The starting design was a 64-residue minibinder that laid two helices across a surface made mostly of beta strands on its target, an ATP/GTP-binding protein from Streptomyces.

Target sequence: MPMWMRAEPSPSTFGPVSASASAGAVTVTATARVTSVRWDMGDGTTVTCAGPGTRYTPDRGKSMSPDCGHRYTRVSDVGPDERYKGKATSTWTVGWEVPALGDSGTLTETRETPFTVRVVEVQVVNVAP

Starting binder: SPEREKKIKKALEKLAKHILIAVITLRAFRKEKDGGDDEEEDKKLKAILNKDIEDAWDDFKAAF

Here is the predicted structure of the unmutated complex.
């Protein structure tokens, strides 16, 4: 069962967000953005996506995501929840530059967001011949 | 949200200010020591400036 993963982008959830500071002719500009999302799918698979993913629309049918997808091959476990438990780990990268001095660098941090997915069996409909 | 975006931007501005201070301070320190090879003092100064940057980084992370 194909799943399309997507993190809806905005300045506060995916960036970019920028800010600057100056002293005289020296300016530091820092830009924060999500540079990757690692999806632990809850079935032992990890998928790393470079972007926010493509929004699924019904006219896509059963196709795989062009950029951030996963195919579950088993129904989720039998239990009270009957769901895979996963998490999305976004990597926030702040790139900073000091053009007047030729300096630059990066800082990174991760943020985790849990999710669940219910995967049910494809029901075989018996049609009496 | 607009409110969360403002918090993130303000925290990022604080981070930019601390990076600015660190870059200027390290260059001024190196200029003063240009006649000698003083790697030990350079390491000490970098550690202090990195801690200030890490504190501002923590504020950035808390804005989410």
């Amino acid at each position: 069962m194909p799943m399309w993963m997507r993190a809806e982008p905005s300045p506060s959830t995916f960036g970019p967000v920028s800010a600057s500071a100056s002293a005289g002719a020296v300016t530091v500009t820092a830009t924060a953005r999500v540079t990757s999302v690692r999806w632990d799918m809850g079935d032992g698979t990890t998928v790393t996506c470079a972007g926010p993913g493509t929004r699924y629309t019904p006219d896509r049918g059963k196709s795989m995501s062009p950029d951030c997808g996963h195919r579950y091959t088993r129904v989720s476990d039998v239990g009270p929840d009957e769901r895979y438990k996963g998490k999305a780990t976004s990597t926030w990268t702040v790139g900073w530059e000091v053009p007047a001095l030729g300096d630059s660098g990066t800082l990174t941090e991760t943020r985790e967001t849990p999710f669940t997915v219910r995967v049910v069996e494809v029901q075989v409909v018996n049609v009496a011949p | 949200s607009p409110e969360r975006e403002k918090k993130i931007k303000k925290a990022l501005e604080k981070l930019a200010k601390h990076i600015l201070i660190a870059v200027i301070t390290l260059r001024a320190f190196r200029k003063e020591k240009d006649g000698g090879d003083d790697e030990e003092e350079d390491k000490k100064l970098k550690a202090i400036l990195n801690k200030d940057i890490e504190d501002a980084w923590d504020d950035f992370k808390a804005a989410f």

The binder's first helix ran from the target's Pro11 and Ser12, along small side chains such as Val17, Ala21 and Val28, to Trp96 and Leu101. Its second helix and tail covered the target's Trp92, Val94 and the stretch from Leu107 to Arg111. Every structure and every effect on binding here was a computational call from a predicted interface, with nothing measured. Each mutant was built on, and compared with, the best binder so far, called the incumbent.

The first mutant was D34K/W57R. The binder's Asp34 sat in a loop with no lasting target contact, while Trp57, on the second helix, lay against the target's Val94, Leu107, Thr108 and Glu109. With the pair swapped in, the design ended up a stronger predicted binder and became the incumbent. Arg57 stayed against the target's Leu107, formed a salt bridge with Glu109 and hydrogen-bonded to the Thr108 backbone, and the binder's Lys61 switched from the target's Glu109 to Thr110. Lys34 remained out of contact, so position 57 seemed the likelier source of the gain, though neither mutation was tested alone.

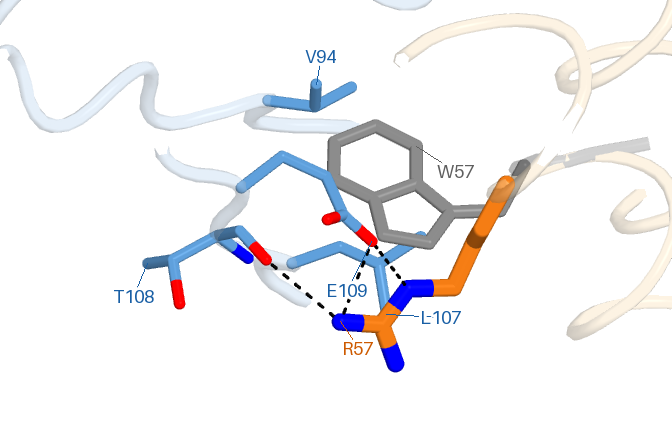
W57R beside the target's Val94, Leu107, Thr108 and Glu109, with the old side chain gray, the new one orange and target residues blue. Only one of the repeated predictions is pictured each time, with dashes for its possible hydrogen bonds; a bond that most other predictions lack is treated as absent in the text.

L12H/K17Y altered the first helix, where Leu12 nestled among the target's Val17, Ser18, Ala19, Ala30, Ala32 and Val94, and Lys17 touched the target's Ala21. This variant was predicted to perform far worse than the incumbent. It could not be placed reliably on the target, leaving no new contacts to read. A polar histidine in a largely greasy hollow was the natural suspect, although the tyrosine could not be cleared.

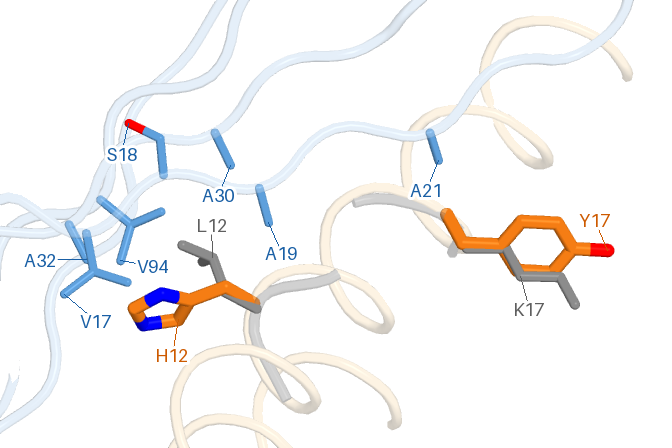
L12H/K17Y with the target's Val17, Ser18, Ala19, Ala21, Ala30, Ala32 and Val94.

R4S/L20V shortened two first-helix side chains. Arg4 had rested on the target's Ser12, close to the like charge of its Arg111, and Leu20 on the target's Ala21, Ser22, Ala23, Val26 and Val28. The pair was predicted to be neutral for binding, and the incumbent stayed. Ser4 only grazed the target's Ser12, but Val20 kept all the leucine's partners, suggesting that this patch could accept a smaller nonpolar group.

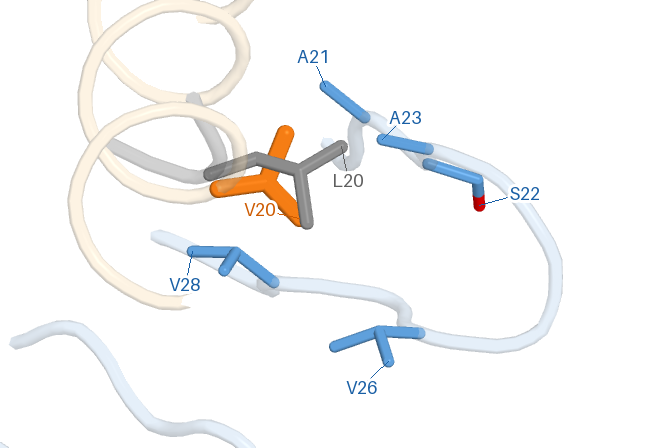
L20V against the target's Ala21, Ser22, Ala23, Val26 and Val28.

L15K replaced a leucine in the middle of the first helix that touched the target's Val94 and Leu107. With it, the modelled binder gripped the target far worse. Lys15 still reached Leu107 but lost Val94. As a lone mutation, it tied the loss to position 15, probably because a charged group gave up water there without finding a partner among the hydrophobic side chains.

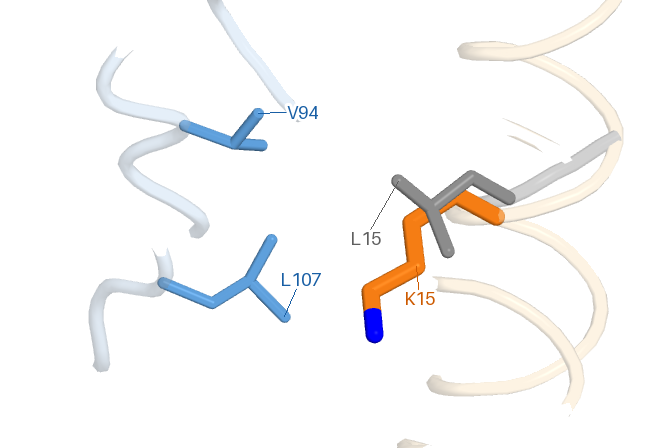
L15K next to the target's Val94 and Leu107.

L12F/A16G changed the binder's Leu12, in its hollow around the target's Val17, Ala32 and Val94, and Ala16, which lay against the target's Ser20. The swap left a far weaker predicted binder, with no dependable placement on the target. Phenylalanine may have been too bulky for the hollow, and glycine may have loosened the helix, but the two effects could not be separated.

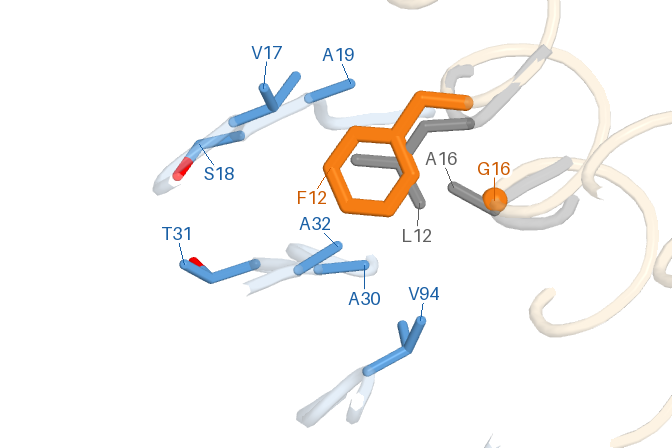
L12F/A16G among the target's Val17, Ser18, Ala19, Ala30, Thr31, Ala32 and Val94.

K17Q removed the charge from the binder's Lys17, whose contact was with the target's Ala21. In the prediction, the variant performed on par with the incumbent and was not kept. Gln17 made the same contact, so the charge appeared to matter little.

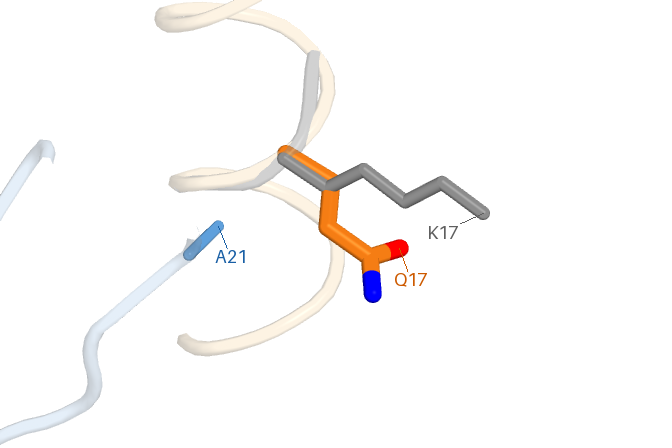
K17Q beside the target's Ala21.

E13Y/L20H put two rings on the first helix. Glu13 had only brushed the target's Ala19, Ser20 and Ala21, whereas Leu20 covered the patch around the target's Ala23, Val26 and Val28. The combination was predicted to be strongly detrimental. Tyr13 settled on the target's Ser20 and Ala21, while His20 hydrogen-bonded to the backbone of its Val26 but lost Ala21 and Ser22. The binder's Lys61 also lost its hydrogen bonds to the target's Thr110. A polar ring may have suited the nonpolar patch poorly, or the tyrosine may have crowded the helix.

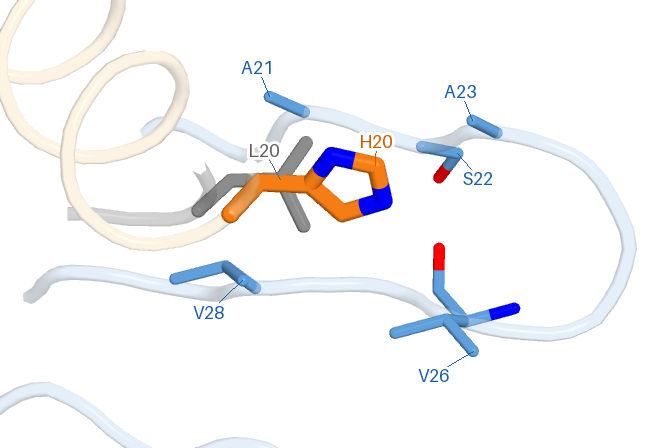
L20H with the target's Ala21, Ser22, Ala23, Val26 and Val28.

F64I changed the binder's terminal residue, whose ring leaned on the target's Trp92 and Arg111. With this mutation, the binder was computed to grip better, and it became the incumbent. Ile64 kept both partners, added the target's Glu109 and made a backbone hydrogen bond to Arg111. At the other end of the chain, Arg4 gained a hydrogen bond to the backbone of the target's Ser12. The more compact side chain plausibly let the tail sit closer while remaining hydrophobic.

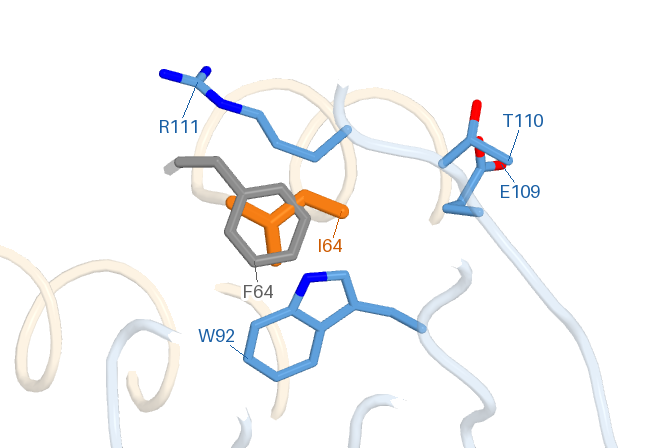
F64I beside the target's Trp92, Glu109, Thr110 and Arg111.

I8M/L15F returned to the first helix, where Ile8 touched the target's Ser12 and Val17, and Leu15 now touched only its Leu107. Swapping in both gave a stronger predicted binder, which was carried forward as the incumbent. Met8 kept the old contacts and extended to the target's Trp92, while Phe15 spread across its Ala30, Val94, Trp96 and Leu107. The binder's Val23 also met the target's Leu101. Fuller coverage of hydrophobic surface was a reasonable explanation, with each mutation's share unknown.

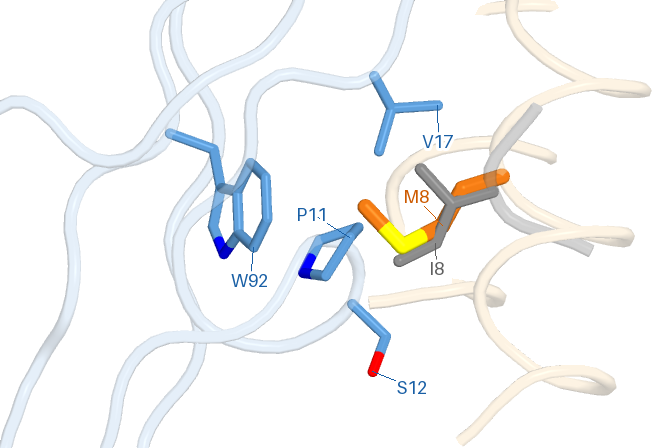
I8M near the target's Pro11, Ser12, Val17 and Trp92.

F15L/R57Q took that new ring away from the target's Ala30, Val94, Trp96 and Leu107, and replaced the arginine paired with its Glu109. The variant was predicted to perform about as well as the incumbent, which stayed. Leu15 reached only Leu107. Gln57 hydrogen-bonded to the target's Glu109 and Thr108 backbone, and the binder's Lys61 took up a salt bridge with Glu109. Neither ring nor arginine looked essential, hinting that Met8 had mattered in the preceding gain.

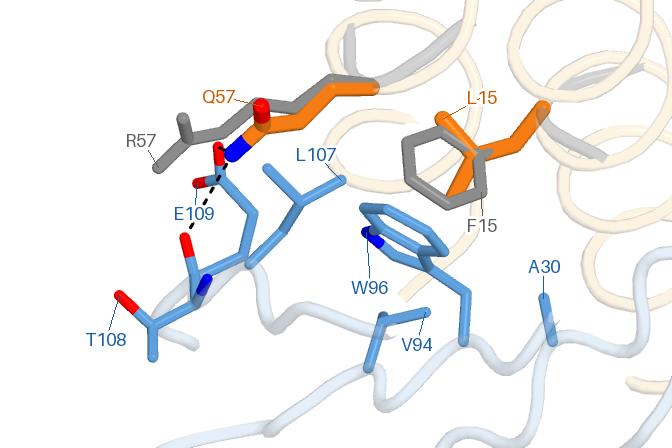
F15L/R57Q with the target's Ala30, Val94, Trp96, Leu107, Thr108 and Glu109.

E13I/F60M involved both helices. Glu13 skimmed the target's Ala19 and Ser20, while Phe60 sat among its Ala32, Trp92, Val94 and Glu109. Applied to the incumbent, the pair was predicted to be highly detrimental to binding. Ile13 touched Ala19, but Met60 retained only Val94. The binder's Leu12 also lost the target's Val94, and Ile64 no longer leaned on its Arg111. Losing a broad ring that supported neighboring contacts seemed the likelier cause, although position 13 might have contributed.

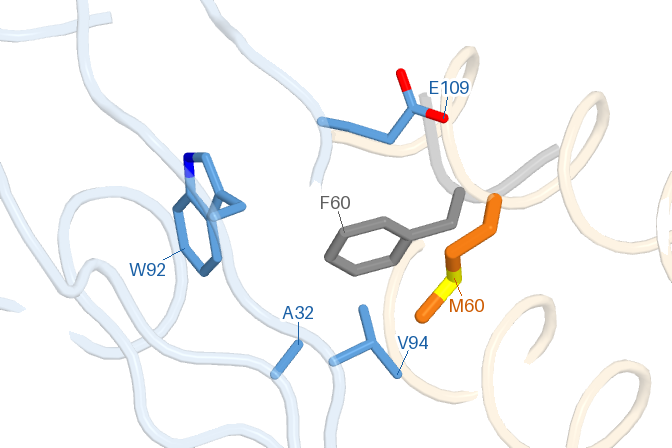
F60M among the target's Ala32, Trp92, Val94 and Glu109.

A16G/I64V trimmed a carbon from each of two binder residues: Ala16, against the target's Ser20 and Val28, and Ile64, against its Trp92, Glu109 and Arg111. With both trimmed, the modelled binder gripped worse. Gly16 made only glancing contact, and Val64 kept Trp92 and the backbone hydrogen bond to Arg111 but lost its other packing. The binder's Ile19 also came off the target's Val28. Thinner packing at either site, or a more flexible helix, could have accounted for the decline.

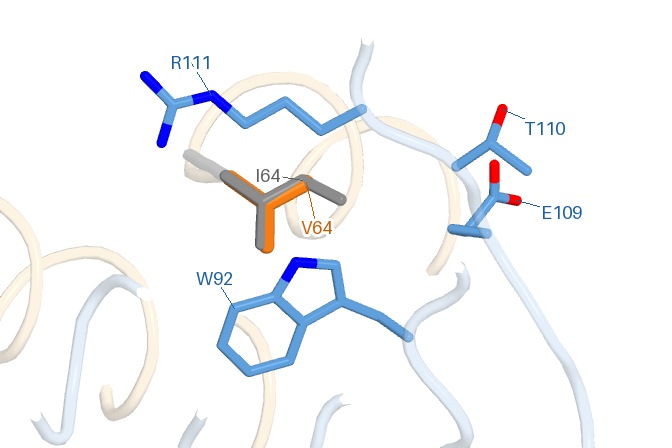
I64V beside the target's Trp92, Glu109, Thr110 and Arg111.

E5R/L20A reversed the charge of the binder's Glu5, which touched the target's Pro11, and cut back Leu20 over the target's Ala23, Val26 and Val28. The design ended up a weaker predicted binder, sitting in a different pose. Arg5 had no stable contact, and Ala20 now lay on the target's Val94. Either mutation might have removed something that held the first helix in register.

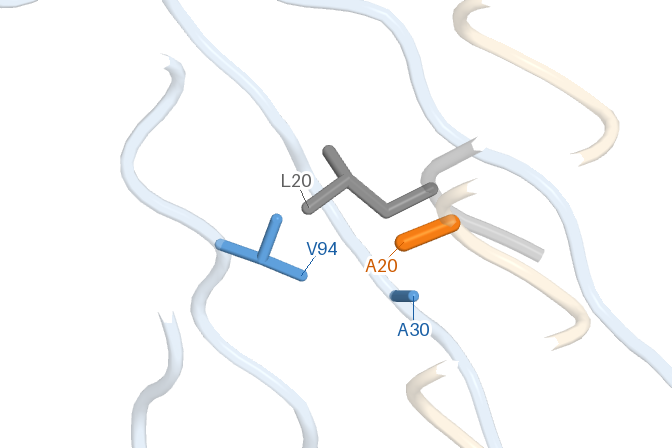
L20A with the target's Ala30 and Val94, the old binder laid onto the new pose.

E13L/A16W changed the binder's Glu13, at the fringe of the target's Ala19 and Ser20, and Ala16, tucked against its Ser20 and Val28. Against the target, this variant was computed to perform far worse than the incumbent. Leu13 reached the target's Ala19 and Trp16 its Ala21 and Val28, but the binder's Ile19 lost Val28, and Phe60 and Ile64 both lost the target's Glu109. Tryptophan may have wedged the surfaces apart. However, every mutant that replaced Glu13 had fared badly, so a role for that glutamate remained possible despite its faint contacts.

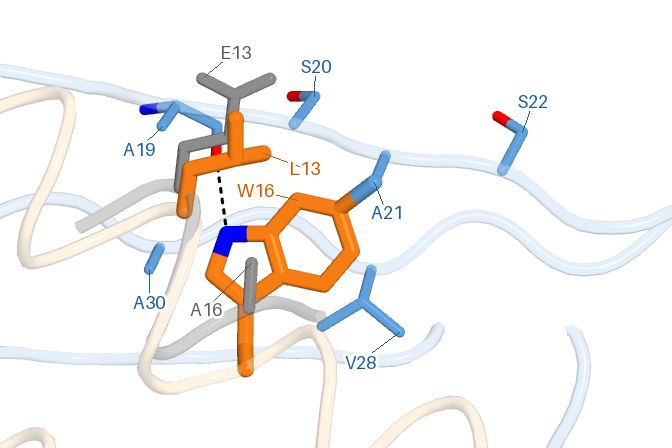
E13L/A16W along the target's Ala19, Ser20, Ala21, Ser22, Val28 and Ala30.

R57V replaced the binder arginine that lay on the target's Leu107, bonded to the Thr108 backbone and paired with Glu109. It was predicted to be neutral for binding and was not adopted. Val57 touched Leu107 and Glu109 without either polar bond, and the binder's Lys61 again formed a salt bridge with Glu109, perhaps compensating. The earlier gain from D34K/W57R therefore probably did not depend on arginine's own bonds, and may have come from removing the tryptophan or from the loop mutation.

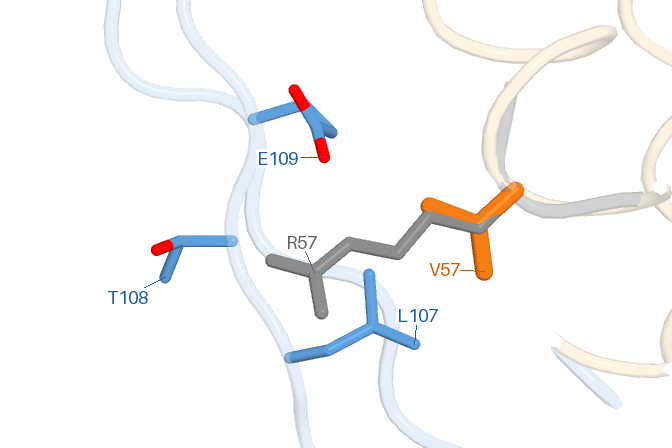
R57V against the target's Leu107, Thr108 and Glu109.

S1H/R4Y altered the binder's amino-terminal end, where Ser1 and Arg4 both hydrogen-bonded to the target's Ser12 and Arg4 lay near its Arg111. With these mutations, the binder was expected to grip worse. His1 preserved the backbone hydrogen bond, whereas Tyr4 scarcely reached Ser12. Losing arginine's hold might have mattered, but serine had been tolerated there in an earlier incumbent, so the contacts did not fully explain the result.

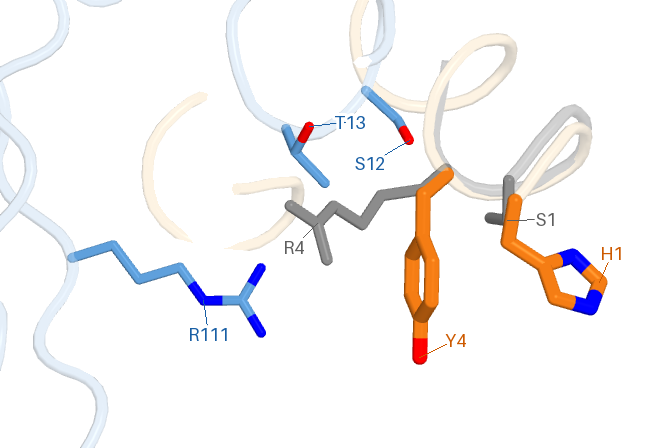
S1H/R4Y near the target's Ser12, Thr13 and Arg111.

E5K/I64V changed the binder's Glu5, next to the target's Pro11, and Ile64, next to its Trp92, Glu109 and Arg111. Swapping these in produced a weaker predicted binder. The pose shifted, and neither new residue held a steady contact. Because I64V had appeared before without such a shift, and both mutants with a positive residue at position 5 had moved, the charge reversal was the likelier reason for the movement.

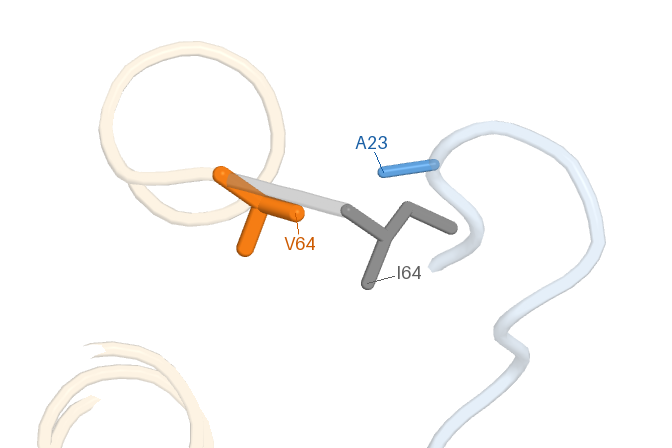
I64V with the target's Ala23, the old binder superimposed on the new pose.

I64K put a charged side chain at the binder's tail, where isoleucine met the target's Trp92, Glu109 and Arg111. The variant's predicted performance was far worse than the incumbent's. Lys64 touched the target's Trp92, Glu109 and Thr110 and bonded to the Thr110 backbone, but lost Arg111 and made no salt bridge with Glu109. Meanwhile, the binder's Lys61 lost its own bonds to Thr110, and Phe60 lost Glu109. The lysine apparently displaced useful interactions at a site better served by a hydrophobic group.

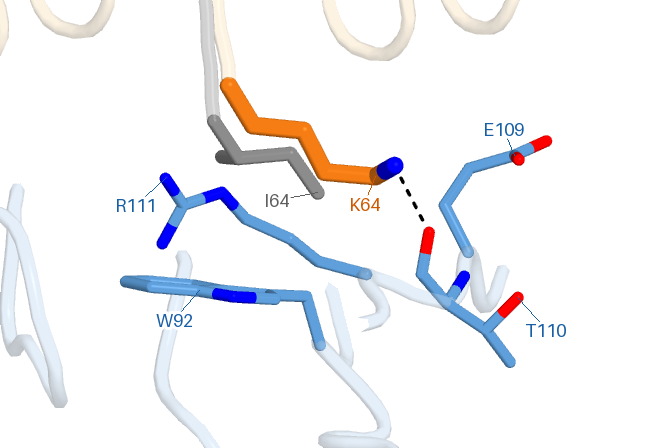
I64K beside the target's Trp92, Glu109, Thr110 and Arg111.

F15L/L20A reduced the binder's Phe15, which spanned the target's Ala30, Val94, Trp96 and Leu107, and Leu20, which covered its Ala21, Ser22, Ala23, Val26 and Val28. Together they were predicted to be neutral, leaving the incumbent in place. Leu15 kept only Leu107, and Ala20 kept Ser22, Ala23 and Val28. Binder neighbors seemed to compensate: Ala16 met the target's Ala21, Lys17 bonded to its Ser22 backbone and Val23 reached its Val26. This tolerance pointed toward E5R as the trouble in E5R/L20A.

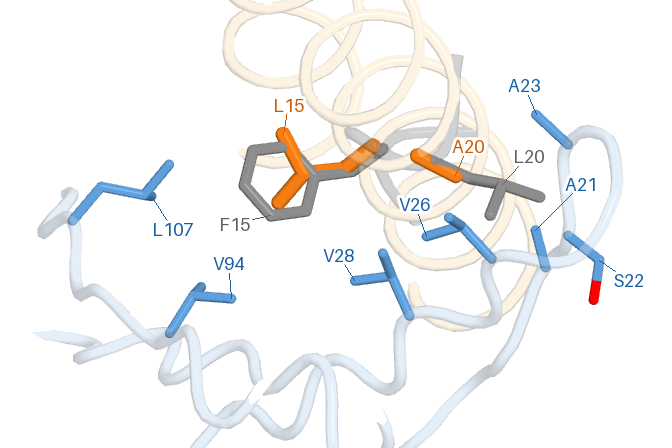
F15L/L20A with the target's Ala21, Ser22, Ala23, Val26, Val28, Val94 and Leu107.

The best design overall was the incumbent carrying I8M/L15F/D34K/W57R/F64I. It was predicted to bind far better than the start, with a confidently modelled interface.

Final binder: SPEREKKMKKALEKFAKHILIAVITLRAFRKEKKGGDDEEEDKKLKAILNKDIEDARDDFKAAI

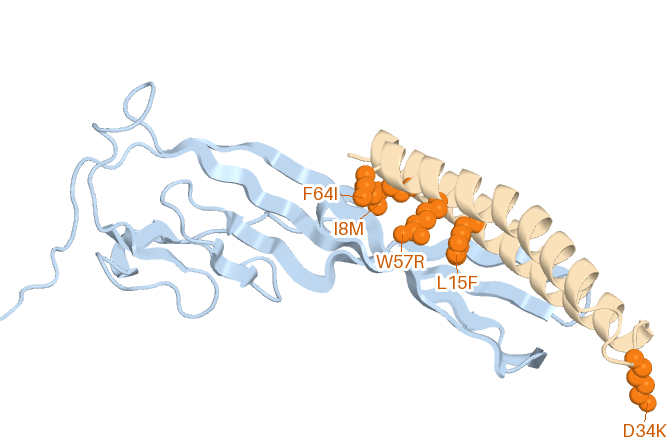
The whole final complex, with the target pale blue, the binder pale orange and side chains that differ from the start as orange spheres.

Taken together, the predictions favored a closely fitted hydrophobic face over the target's Val17, Ala32, Trp92, Val94 and Leu107. On the binder, that meant methionine at 8, leucine at 12, leucine or phenylalanine at 15, alanine at 16, phenylalanine at 60 and isoleucine at 64. Single mutations showed the importance of positions 15 and 64, while the other preferences were inferred from pairs. There was more freedom at binder position 17 (lysine or glutamine), 20 (leucine, valine or, in one pairing, alanine) and 57 (arginine, glutamine or valine), with Lys61 available to bond to the target's Glu109 or Thr110.

The predictions argued most clearly against lysine at binder positions 15 and 64. Less certainly, they disfavored rings at 12, glycine or tryptophan at 16, histidine at 20, methionine at 60, valine at 64, a positive charge at 5 and the paired rings at 1 and 4, and they gave reason to leave the binder's Glu13 alone.